Client: My target is a DUF2141 domain-containing protein from Bacteroidota: MTSIKTTYNKNSKTLLLSFVILFFSFFSYAQESNTYNVTVTINNVKNSNGVVLLGLHNNTTFMKTKALKNVKSKIEDNKIHITFKDVKPGDYAIMAVHDENENNRMDFDSSGMPKESYGMSNNPMSYGPPQYGDAKFTVTDKDLKLNIRF

My starting nanobody, numbered sequentially like the target, is: QVQLVESGGGSVQAGGSLRLSCAASGYTSSIAKYGWFRQAPGKEREGVAALRVGSGSTYYADSVKGRFTVSLDNAKNTVYLQMNSLKPEDTALYYCAAYPLRLRAEGVAEFDDYWGQGTQVTVSA

In silico complex, binder last:
């Protein structure tokens, strides 16, 4: 009595799985998104006390609500160097504030708190409050390096 | 919570000088910037000079650059506008403005604005 070894269609299932894996790999490559780094330097921090807070804004958030991204930089030799990572193409403005007492709060801290310094992208000089249009810059297809002055 | 009082306006002949003062009181430690503005009859209010507290950076309108100087006595919380070589075109009501900075969590910065009542400067030919 000859033993019949039934070889089920294992090659069809393996081939189908291989096609599915190839499709997923192809879709993964096609789903790659372009983001860029925005690196900020500030060379004129008043002193090295506290931190510098930086917010990346768009036209709807600037001077109104939370930034799209926030970074906090230590200060070394009255300077900062810090990067906003994973920035999509678009229009933005950066606001930087020297928080000398590291309280992250308004009108809350101890007496004798130093007056805050601020700066923004494009280093505009104006008479009134900061304006988004004056600070605006565009991320397109490469990393940016920006210098902000207090 | 900030009050501003201007003084030092008056009448002067062309070529003369005046010094305006703006005394700030109240919660002045948060003031990040002062500005001087002016408004002539029939014209819109315009910026004249600005001073950032801390860095000491200054900015001037082209029409006054080289003639006007903004300065701050931080101990007195008083900002000055020294006006030299005055012209009839400088005749206006001059205002001081102060811009306190409020820092909120998550990198949000908010500015308020406070204004004085103004002081009249009149320059006769």
């Amino acid at each position: 009595m000859t033993s019949i070894k039934t070889t089920y269609n294992k090659n069809s299932k393996t081939l189908l799985l291989s096609f599915v894996i190839l499709f997923f790999s192809f879709f993964s490559y096609a789903q790659e998104s372009n983001t860029y780094n925005v690196t900020v330097t500030i060379n004129n921090v008043k002193n090295s006390n506290g931190v510098v807070l930086l917010g990346l804004h768009n036209n709807t958030t600037f001077m109104k609500t939370k930034a799209l991204k926030n970074v906090k930089s230590k200060i070394e030799d009255n300077k900062i160097h810090i990067t906003f990572k994973d920035v999509k193409p678009g229009d933005y403005a950066i606001m930087a504030v020297h928080d000398e007492n590291e309280n992250n709060r308004m009108d809350f801290d101890s007496s004798g708190m130093p007056k805050e310094s601020y700066g923004m992208s494009n280093n505009p000089m104006s008479y009134g409050p900061p304006q988004y249009g004056d600070a605006k810059f565009t991320v397109t297809d490469k990393d940016l390096k920006l210098n902000i002055r207090f | 919570q900030v009050q501003l009082v201007e003084s030092g306006g008056g009448s002067v002949q062309a070529g003369g000088s005046l010094r305006l003062s703006c005394a700030a009181s109240g919660y002045t430690s948060s003031i990040a910037k002062y500005g001087w503005f002016r408004q002539a009859p029939g014209k819109e209010r315009e910026g004249v000079a600005a001073l950032r507290v801390g860095s000491g950076s200054t900015y001037y309108a082209d029409s006054v650059k080289g003639r006007f100087t903004v300065s701050l006595d931080n101990a007195k919380n008083t900002v000055y506008l020294q006006m030299n070589s005055l012209k009839p075109e400088d005749t206006a009501l001059y205002y001081c403005a102060a811009y306190p900075l409020r820092l909120r969590a998550e990198g949000v910065a908010e500015f308020d604005d406070y204004w004085g009542q103004g002081t009249q400067v009149t320059v006769s030919a």

Consultant: Every structure here, and every gain or loss of binding, is computed rather than measured.

Client: Binder Arg52, in CDR2, packs on target Tyr118 and hydrogen-bonds to the Pro124 backbone; Arg104, in CDR3, grazes target Met106. Would swapping the parent sequence for Arg52Pro+Arg104Ala improve our hit?

Consultant: No, a large predicted setback. No reliable complex emerges. Proline cannot donate hydrogen bonds and may distort CDR2, though either edit could be responsible.

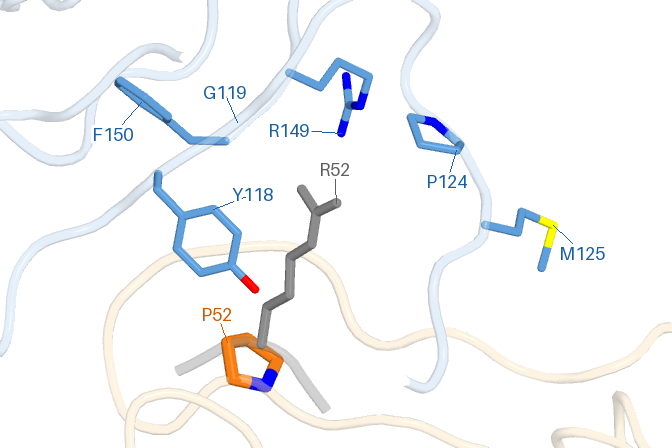
Arg52Pro appears near target Tyr118 and Pro124, with the old side chain gray, the new one orange and target residues blue. The close-ups each come from a single predicted structure, whose polar contacts are dashed; some don't hold up in repeat predictions, and the text doesn't count them.

Client: In CDR3, Tyr99 rests on target Tyr127, Gly128 and Pro129, and Leu103 on Val97. Does Tyr99Phe+Leu103Pro bind more poorly, as my colleague thinks?

Consultant: Your colleague is right: far more poorly, by prediction. The binding mode becomes uncertain, perhaps because a hydroxyl is lost or proline constrains the loop.

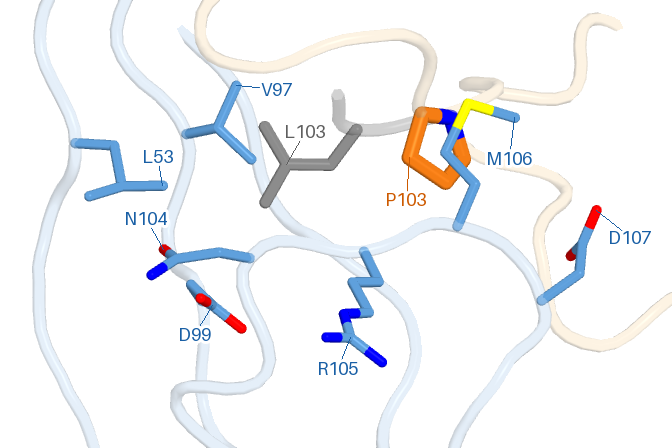
Leu103Pro is overlaid on the parent pose near target Val97 and Asp99.

Client: Gly54, in CDR2, brushes target Ser117; Ala105, in CDR3, has no stable contact. Is Gly54Arg+Ala105Glu expected to keep, gain or lose binding?

Consultant: Likely to gain, so it becomes the parent sequence. Arg54 forms a salt bridge with target Glu100, hydrogen-bonds to the Lys115 backbone and packs on Lys115 and Lys46, despite Lys46's like charge. Glu105 finds no steady partner, so I suspect arginine's reach, although it is not isolated.

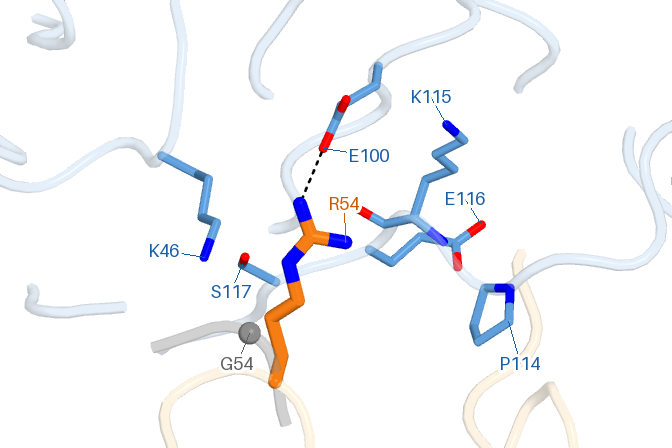
Gly54Arg is shown with target Lys46, Glu100 and Lys115.

Client: Lys33, in CDR1, hydrogen-bonds to target Ser126 and Gly128 and packs on Tyr127; Glu106, in CDR3, skims Lys66 and Asn104. After Lys33Asp+Glu106Asp, does the binder attach better?

Consultant: No, it is predicted to attach much less well. Asp33 bonds to target Tyr118 instead, binder Arg52 loses its bond to that residue's backbone, and Asp106 only skims target Lys66. Short, acidic aspartate probably cannot replace lysine as a donor to the Ser126 loop.

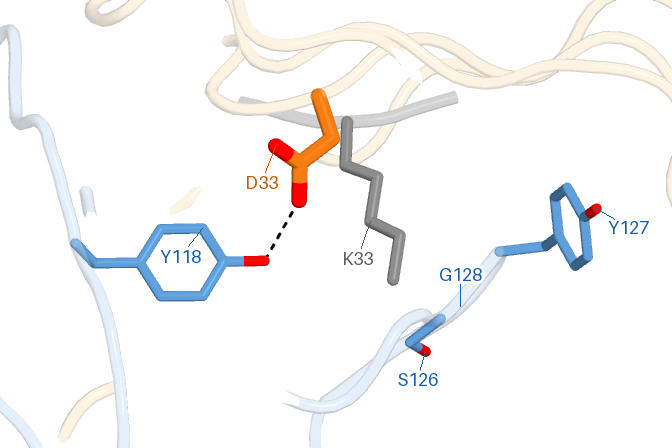
Lys33Asp is shown with target Tyr118, Ser126 and Gly128.

Client: Tyr99 now bonds to the target's Tyr127 backbone and packs on Gly128 and Pro129; Gly107, in CDR3, grazes Leu53. How would you describe the impact of Tyr99Ile+Gly107Ser?

Consultant: Strongly negative, most likely. The complex has no trustworthy arrangement. Isoleucine lacks tyrosine's flat ring and hydroxyl, which may matter here, but serine could contribute.

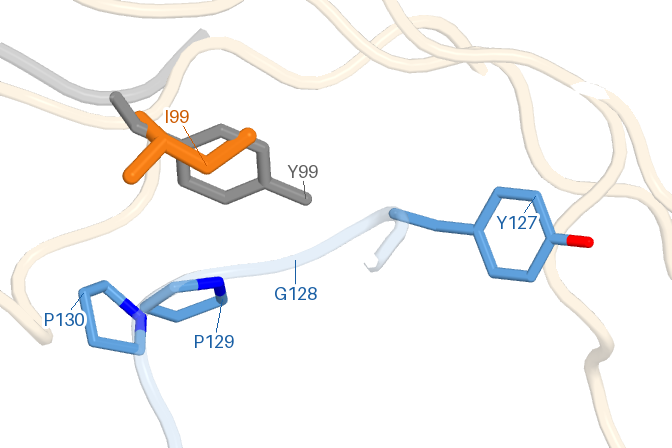
Tyr99Ile is overlaid on the parent pose beside target Tyr127 and Pro129.

Client: Tyr59, in CDR2, lies against target Met125, Ser126 and Tyr127; Arg104 lightly touches Asn104, Met106 and Asp107 of the target. Rate Tyr59Trp+Arg104Ser: helps, hurts or neutral?

Consultant: Hurts, by prediction. Trp59 bonds to the target's Met125 backbone and still packs on Tyr127, while Ser104 makes little contact. However, binder Lys33 and Ala61 lose contacts with that loop, suggesting the larger ring disturbs its neighbours.

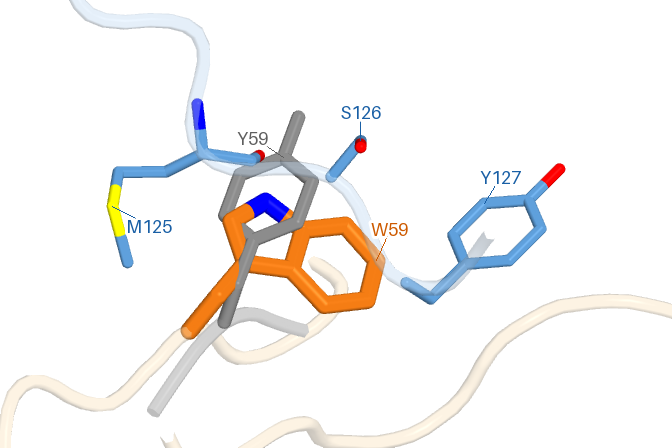
Tyr59Trp is shown with target Met125, Ser126 and Tyr127.

Client: Ser30, in CDR1, brushes target Pro114; Leu101, in CDR3, packs on Glu116 and Tyr118. Would Ser30Arg+Leu101Met improve on the parent sequence?

Consultant: Yes, a predicted improvement, and both edits carry forward. Met101 keeps those contacts and adds target Val97, plausibly through its flexible, hydrophobic chain; Arg30 only grazes Phe108. Binder Tyr60 gains a backbone bond to target Tyr127 as Tyr59 loses its packing there. Neither edit can take sole credit.

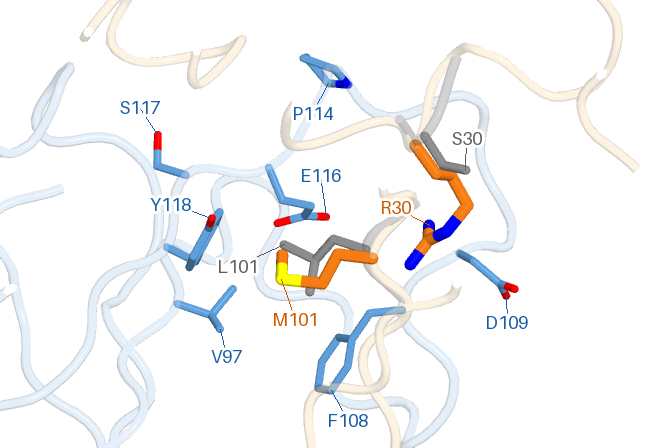
Leu101Met and Ser30Arg are shown with target Val97, Phe108 and Tyr118.

Client: Arg54 pairs with target Glu100 and lies along Lys46 and Lys115 through Ser117; Tyr59 touches Met125. Is my colleague right that Arg54Gln+Tyr59Ser binds more poorly?

Consultant: Yes, the prediction agrees. Gln54 bonds to target Lys46 and the Pro114 backbone, and Ser59 still touches Met125. The salt bridge is gone, and neutral hydrogen bonds may not compensate; losing the aromatic ring may also cost something.

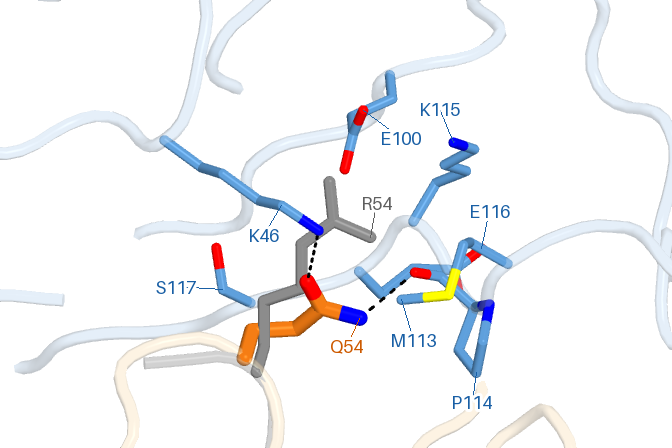
Arg54Gln is shown with target Lys46, Glu100 and Pro114.

Client: Tyr34, in CDR1, skims target Lys115; Phe111, in CDR3, nestles against Met63, Tyr118 and Pro130. Should Tyr34Arg+Phe111Leu keep, gain or lose binding?

Consultant: Likely to lose a great deal, with no dependable docking. Leucine may underfill that hydrophobic patch, or arginine may be repelled by target Lys115.

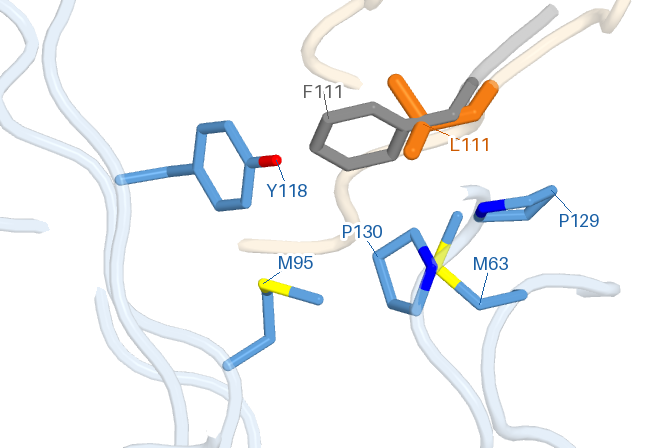
Phe111Leu is shown with target Met63, Tyr118 and Pro130.

Client: Tyr59 contacts target Met125, and Ala109, in CDR3, contacts Met95. Does the binder attach better after Tyr59Asn+Ala109Ser?

Consultant: No, far less well in the prediction, which settles on no clear pose. Both edits put polar groups against methionines, probably a poor match.

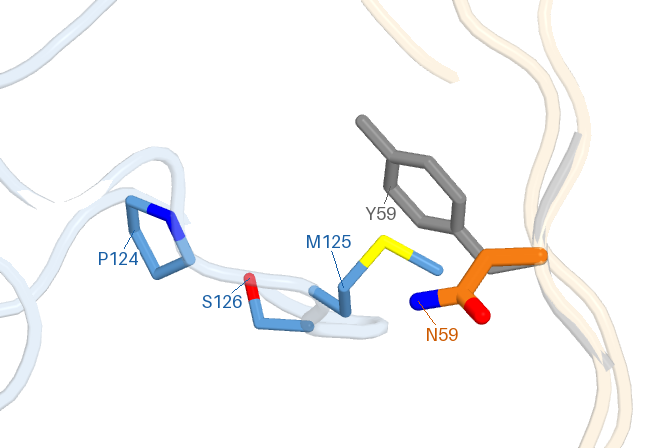
Tyr59Asn is overlaid on the parent pose beside target Met125.

Client: Arg52 now packs on target Tyr118 and bonds to its backbone; Glu105 has no lasting partner. What impact would Arg52Glu+Glu105Arg have?

Consultant: Negative, most likely. Glu52 hydrogen-bonds to target Tyr118 but gives up the packing, Arg105 just brushes Asn104, and binder Met101 loses target Val97 and Glu116. Arginine's long, hydrogen-donating side chain seems better suited to position 52.

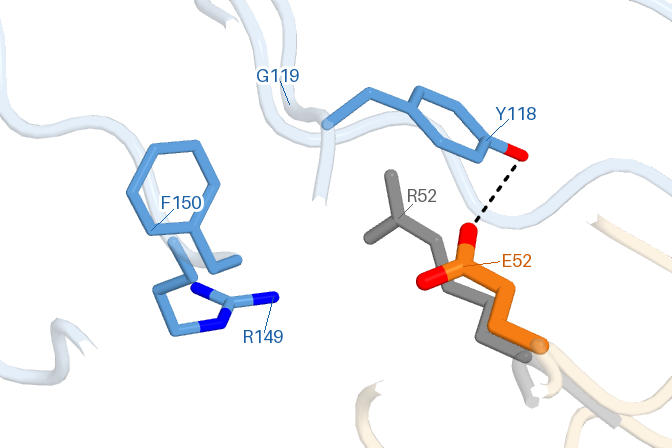
Arg52Glu is shown with target Tyr118 and Gly119.

Client: Arg30 grazes target Phe108; Tyr99 covers Tyr127 through Pro129 and bonds to the Tyr127 backbone. How do you rate Arg30Ser+Tyr99Trp?

Consultant: It is predicted to hurt badly. Ser30 has no stable contact. Trp99 keeps the packing without the hydrogen bond, while binder Lys33 loses contacts with target Ser126 and Tyr127, and Met101 loses Val97. An aromatic ring alone seems insufficient.

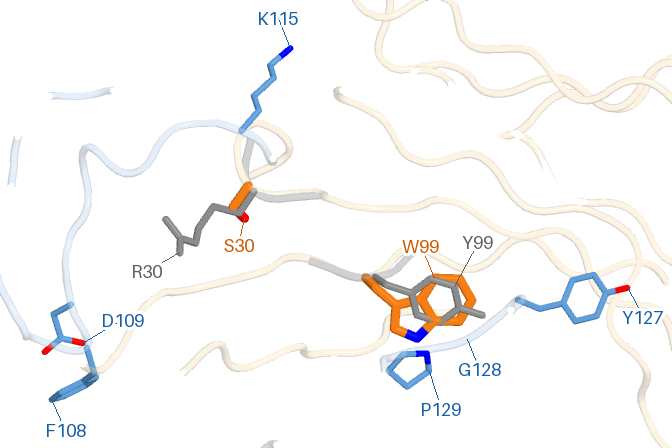
Tyr99Trp and Arg30Ser are shown with target Phe108, Tyr127 and Pro129.

Client: Ser29, in CDR1, lightly touches target Met113 through Lys115; Gly107 has no steady contact. Would switching to Ser29Phe+Gly107Thr improve our hit?

Consultant: Yes, a predicted improvement, making this the parent sequence. Phe29 packs on target Phe108; Thr107 packs on Thr65 and bonds through its backbone to His57. Binder Val53 and Asn74 gain target Met113 and Tyr59 regains Tyr127, although Met101 and Val108 shed some contacts. Added packing in both loops plausibly explains the gain.

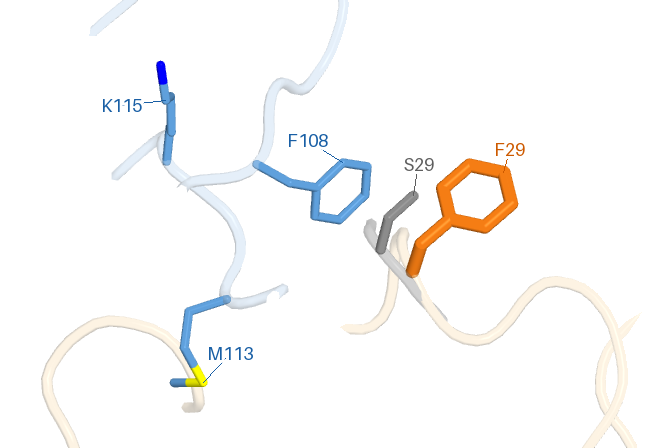
Ser29Phe is shown with target Phe108 and Met113.

Client: Tyr99 holds target Tyr127 through Pro129, and Thr107 meets His57 and Thr65. My colleague expects Tyr99His+Thr107Ser to bind more poorly. Do you?

Consultant: Yes, much more poorly by prediction, with no credible pose. Histidine may be too short to stand in for tyrosine, and serine lacks threonine's methyl group for packing.

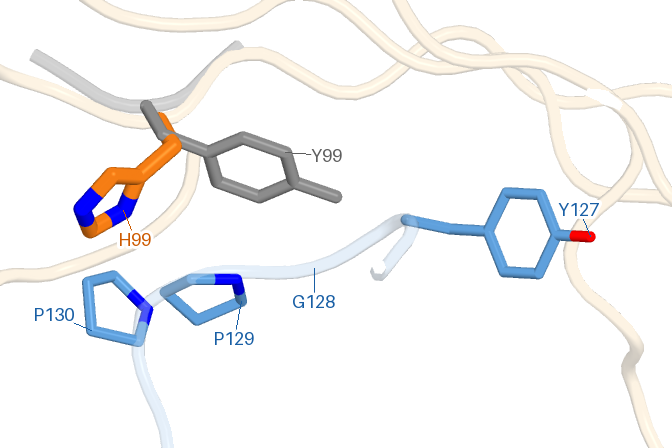
Tyr99His is overlaid on the parent pose beside target Tyr127 and Pro129.

Client: Arg30 now packs on target Met106; Arg54 pairs with Glu100 and bonds to the Pro114 and Lys115 backbones. Will Arg30Phe+Arg54Asp keep, gain or lose binding?

Consultant: Likely to lose heavily; the binder finds no convincing placement. Aspartate cannot donate those bonds and could repel target Glu100. That fits the glutamine result, though Phe30 may share the blame.

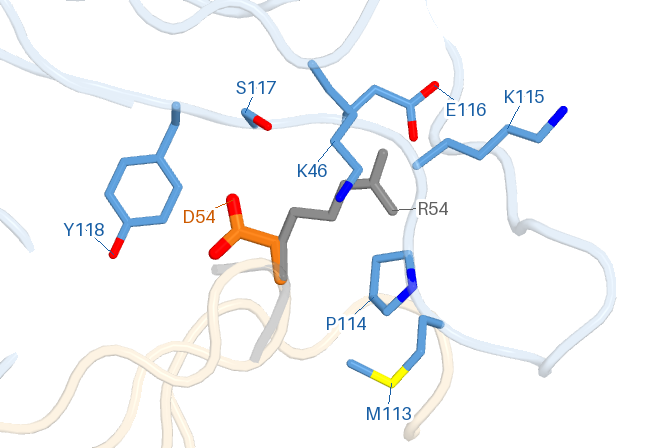
Arg54Asp is overlaid on the parent pose near target Lys46, Pro114 and Lys115.

Client: Lys33 still bonds to target Ser126 and Gly128; Glu106 packs on Lys66 and makes backbone bonds to Ala67 and Asn70. Is attachment better after Lys33Asn+Glu106Ser?

Consultant: No, it is expected to be far weaker. Asn33 bonds to target Tyr118, as aspartate did, and Ser106 makes only glancing contacts. The binder shifts, its Ser55 reaching target Phe150 while Tyr59 leaves Ser126 and Tyr127. Lysine's length and charge probably help anchor that loop.

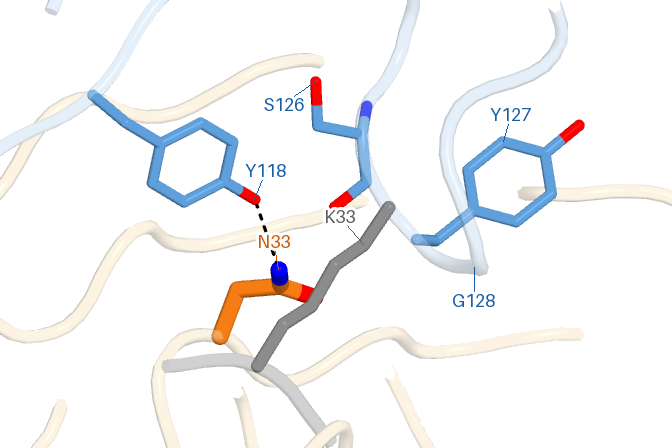
Lys33Asn is shown with target Tyr118, Ser126 and Gly128.

Client: Tyr99 lies on target Tyr127 through Pro129, and Phe111 on Met63, Tyr118 and Pro130. What is the impact of Tyr99Phe+Phe111Ile?

Consultant: Very negative, most likely, and no pose is well supported. Losing the hydroxyl at 99 or the ring at 111 could explain it, consistent with earlier mutants at both positions.

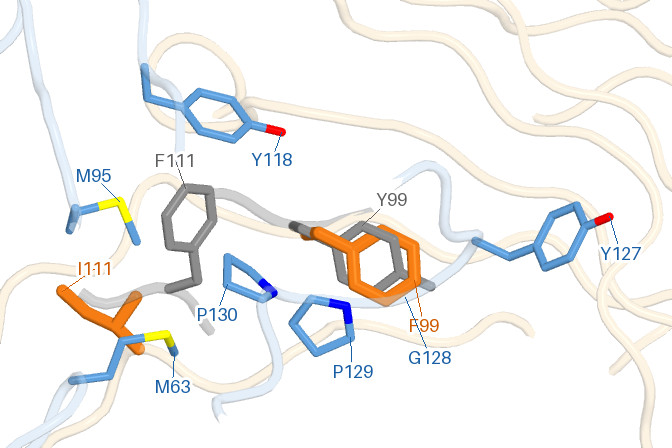
Phe111Ile and Tyr99Phe are overlaid on the parent pose near target Met63, Tyr118 and Tyr127.

Client: Ala50, in CDR2, touches target Tyr127; Thr107 contacts His57 and Thr65. Does Ala50Val+Thr107Ser help, hurt or stay neutral?

Consultant: It is predicted to hurt severely, leaving the complex unresolved. Valine may crowd target Tyr127, but every mutant with Ser107 fares badly, so the cause remains open.

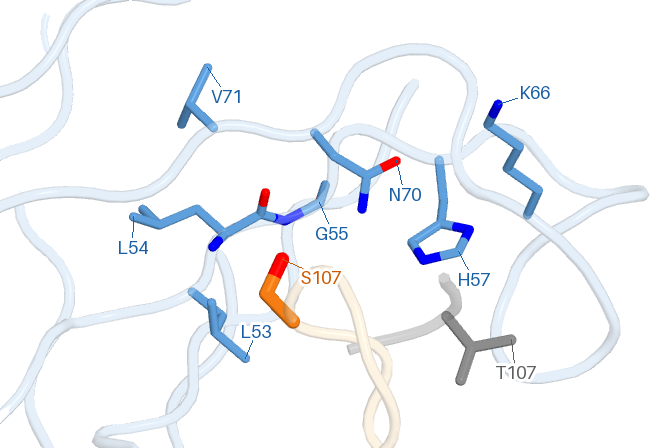
Thr107Ser is overlaid on the parent pose near target His57 and Lys66.

Client: Which design is best overall?

Consultant: The one carrying Ser29Phe+Ser30Arg+Gly54Arg+Leu101Met+Ala105Glu+Gly107Thr, predicted to bind far better than the start, with a confidently modelled interface: QVQLVESGGGSVQAGGSLRLSCAASGYTFRIAKYGWFRQAPGKEREGVAALRVRSGSTYYADSVKGRFTVSLDNAKNTVYLQMNSLKPEDTALYYCAAYPMRLREETVAEFDDYWGQGTQVTVSA

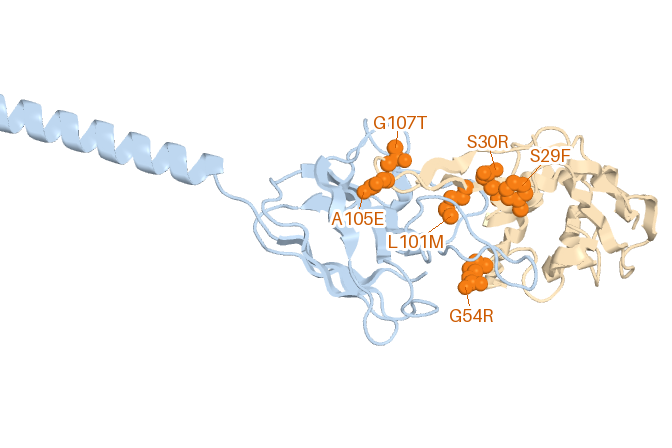
The final complex shows the target in pale blue, the binder in pale orange and the changed side chains as orange spheres.

Client: What does this target want from a binder?

Consultant: The predictions favor surrounding target Tyr127 and its loop with binder Lys33, Phe37, a small Ala50, and tyrosines at 59 and 99. Around target Tyr118, they favor Arg52, flexible Met101 and aromatic Phe111. Position 54 suits a long, positive side chain that reaches target Glu100 and nearby backbone.

Binder Phe29 and Arg30 add packing on target Phe108 and Met106. In CDR3, hydrophobic Leu103, Val108 and Ala109 cover the strand bearing target Met95 and Val97, while Glu106 and Thr107 hold the region around Thr65 and Lys66. Glu105, initially without a partner, ends up in a salt bridge with target Lys72.

The predictions argue against replacing either tyrosine, shortening Lys33 or Glu106, removing the positive charge at 52 or 54, making 111 aliphatic, or placing proline at 52 or 103 or serine at 107. Because the edits come in pairs, each single-position preference remains an inference.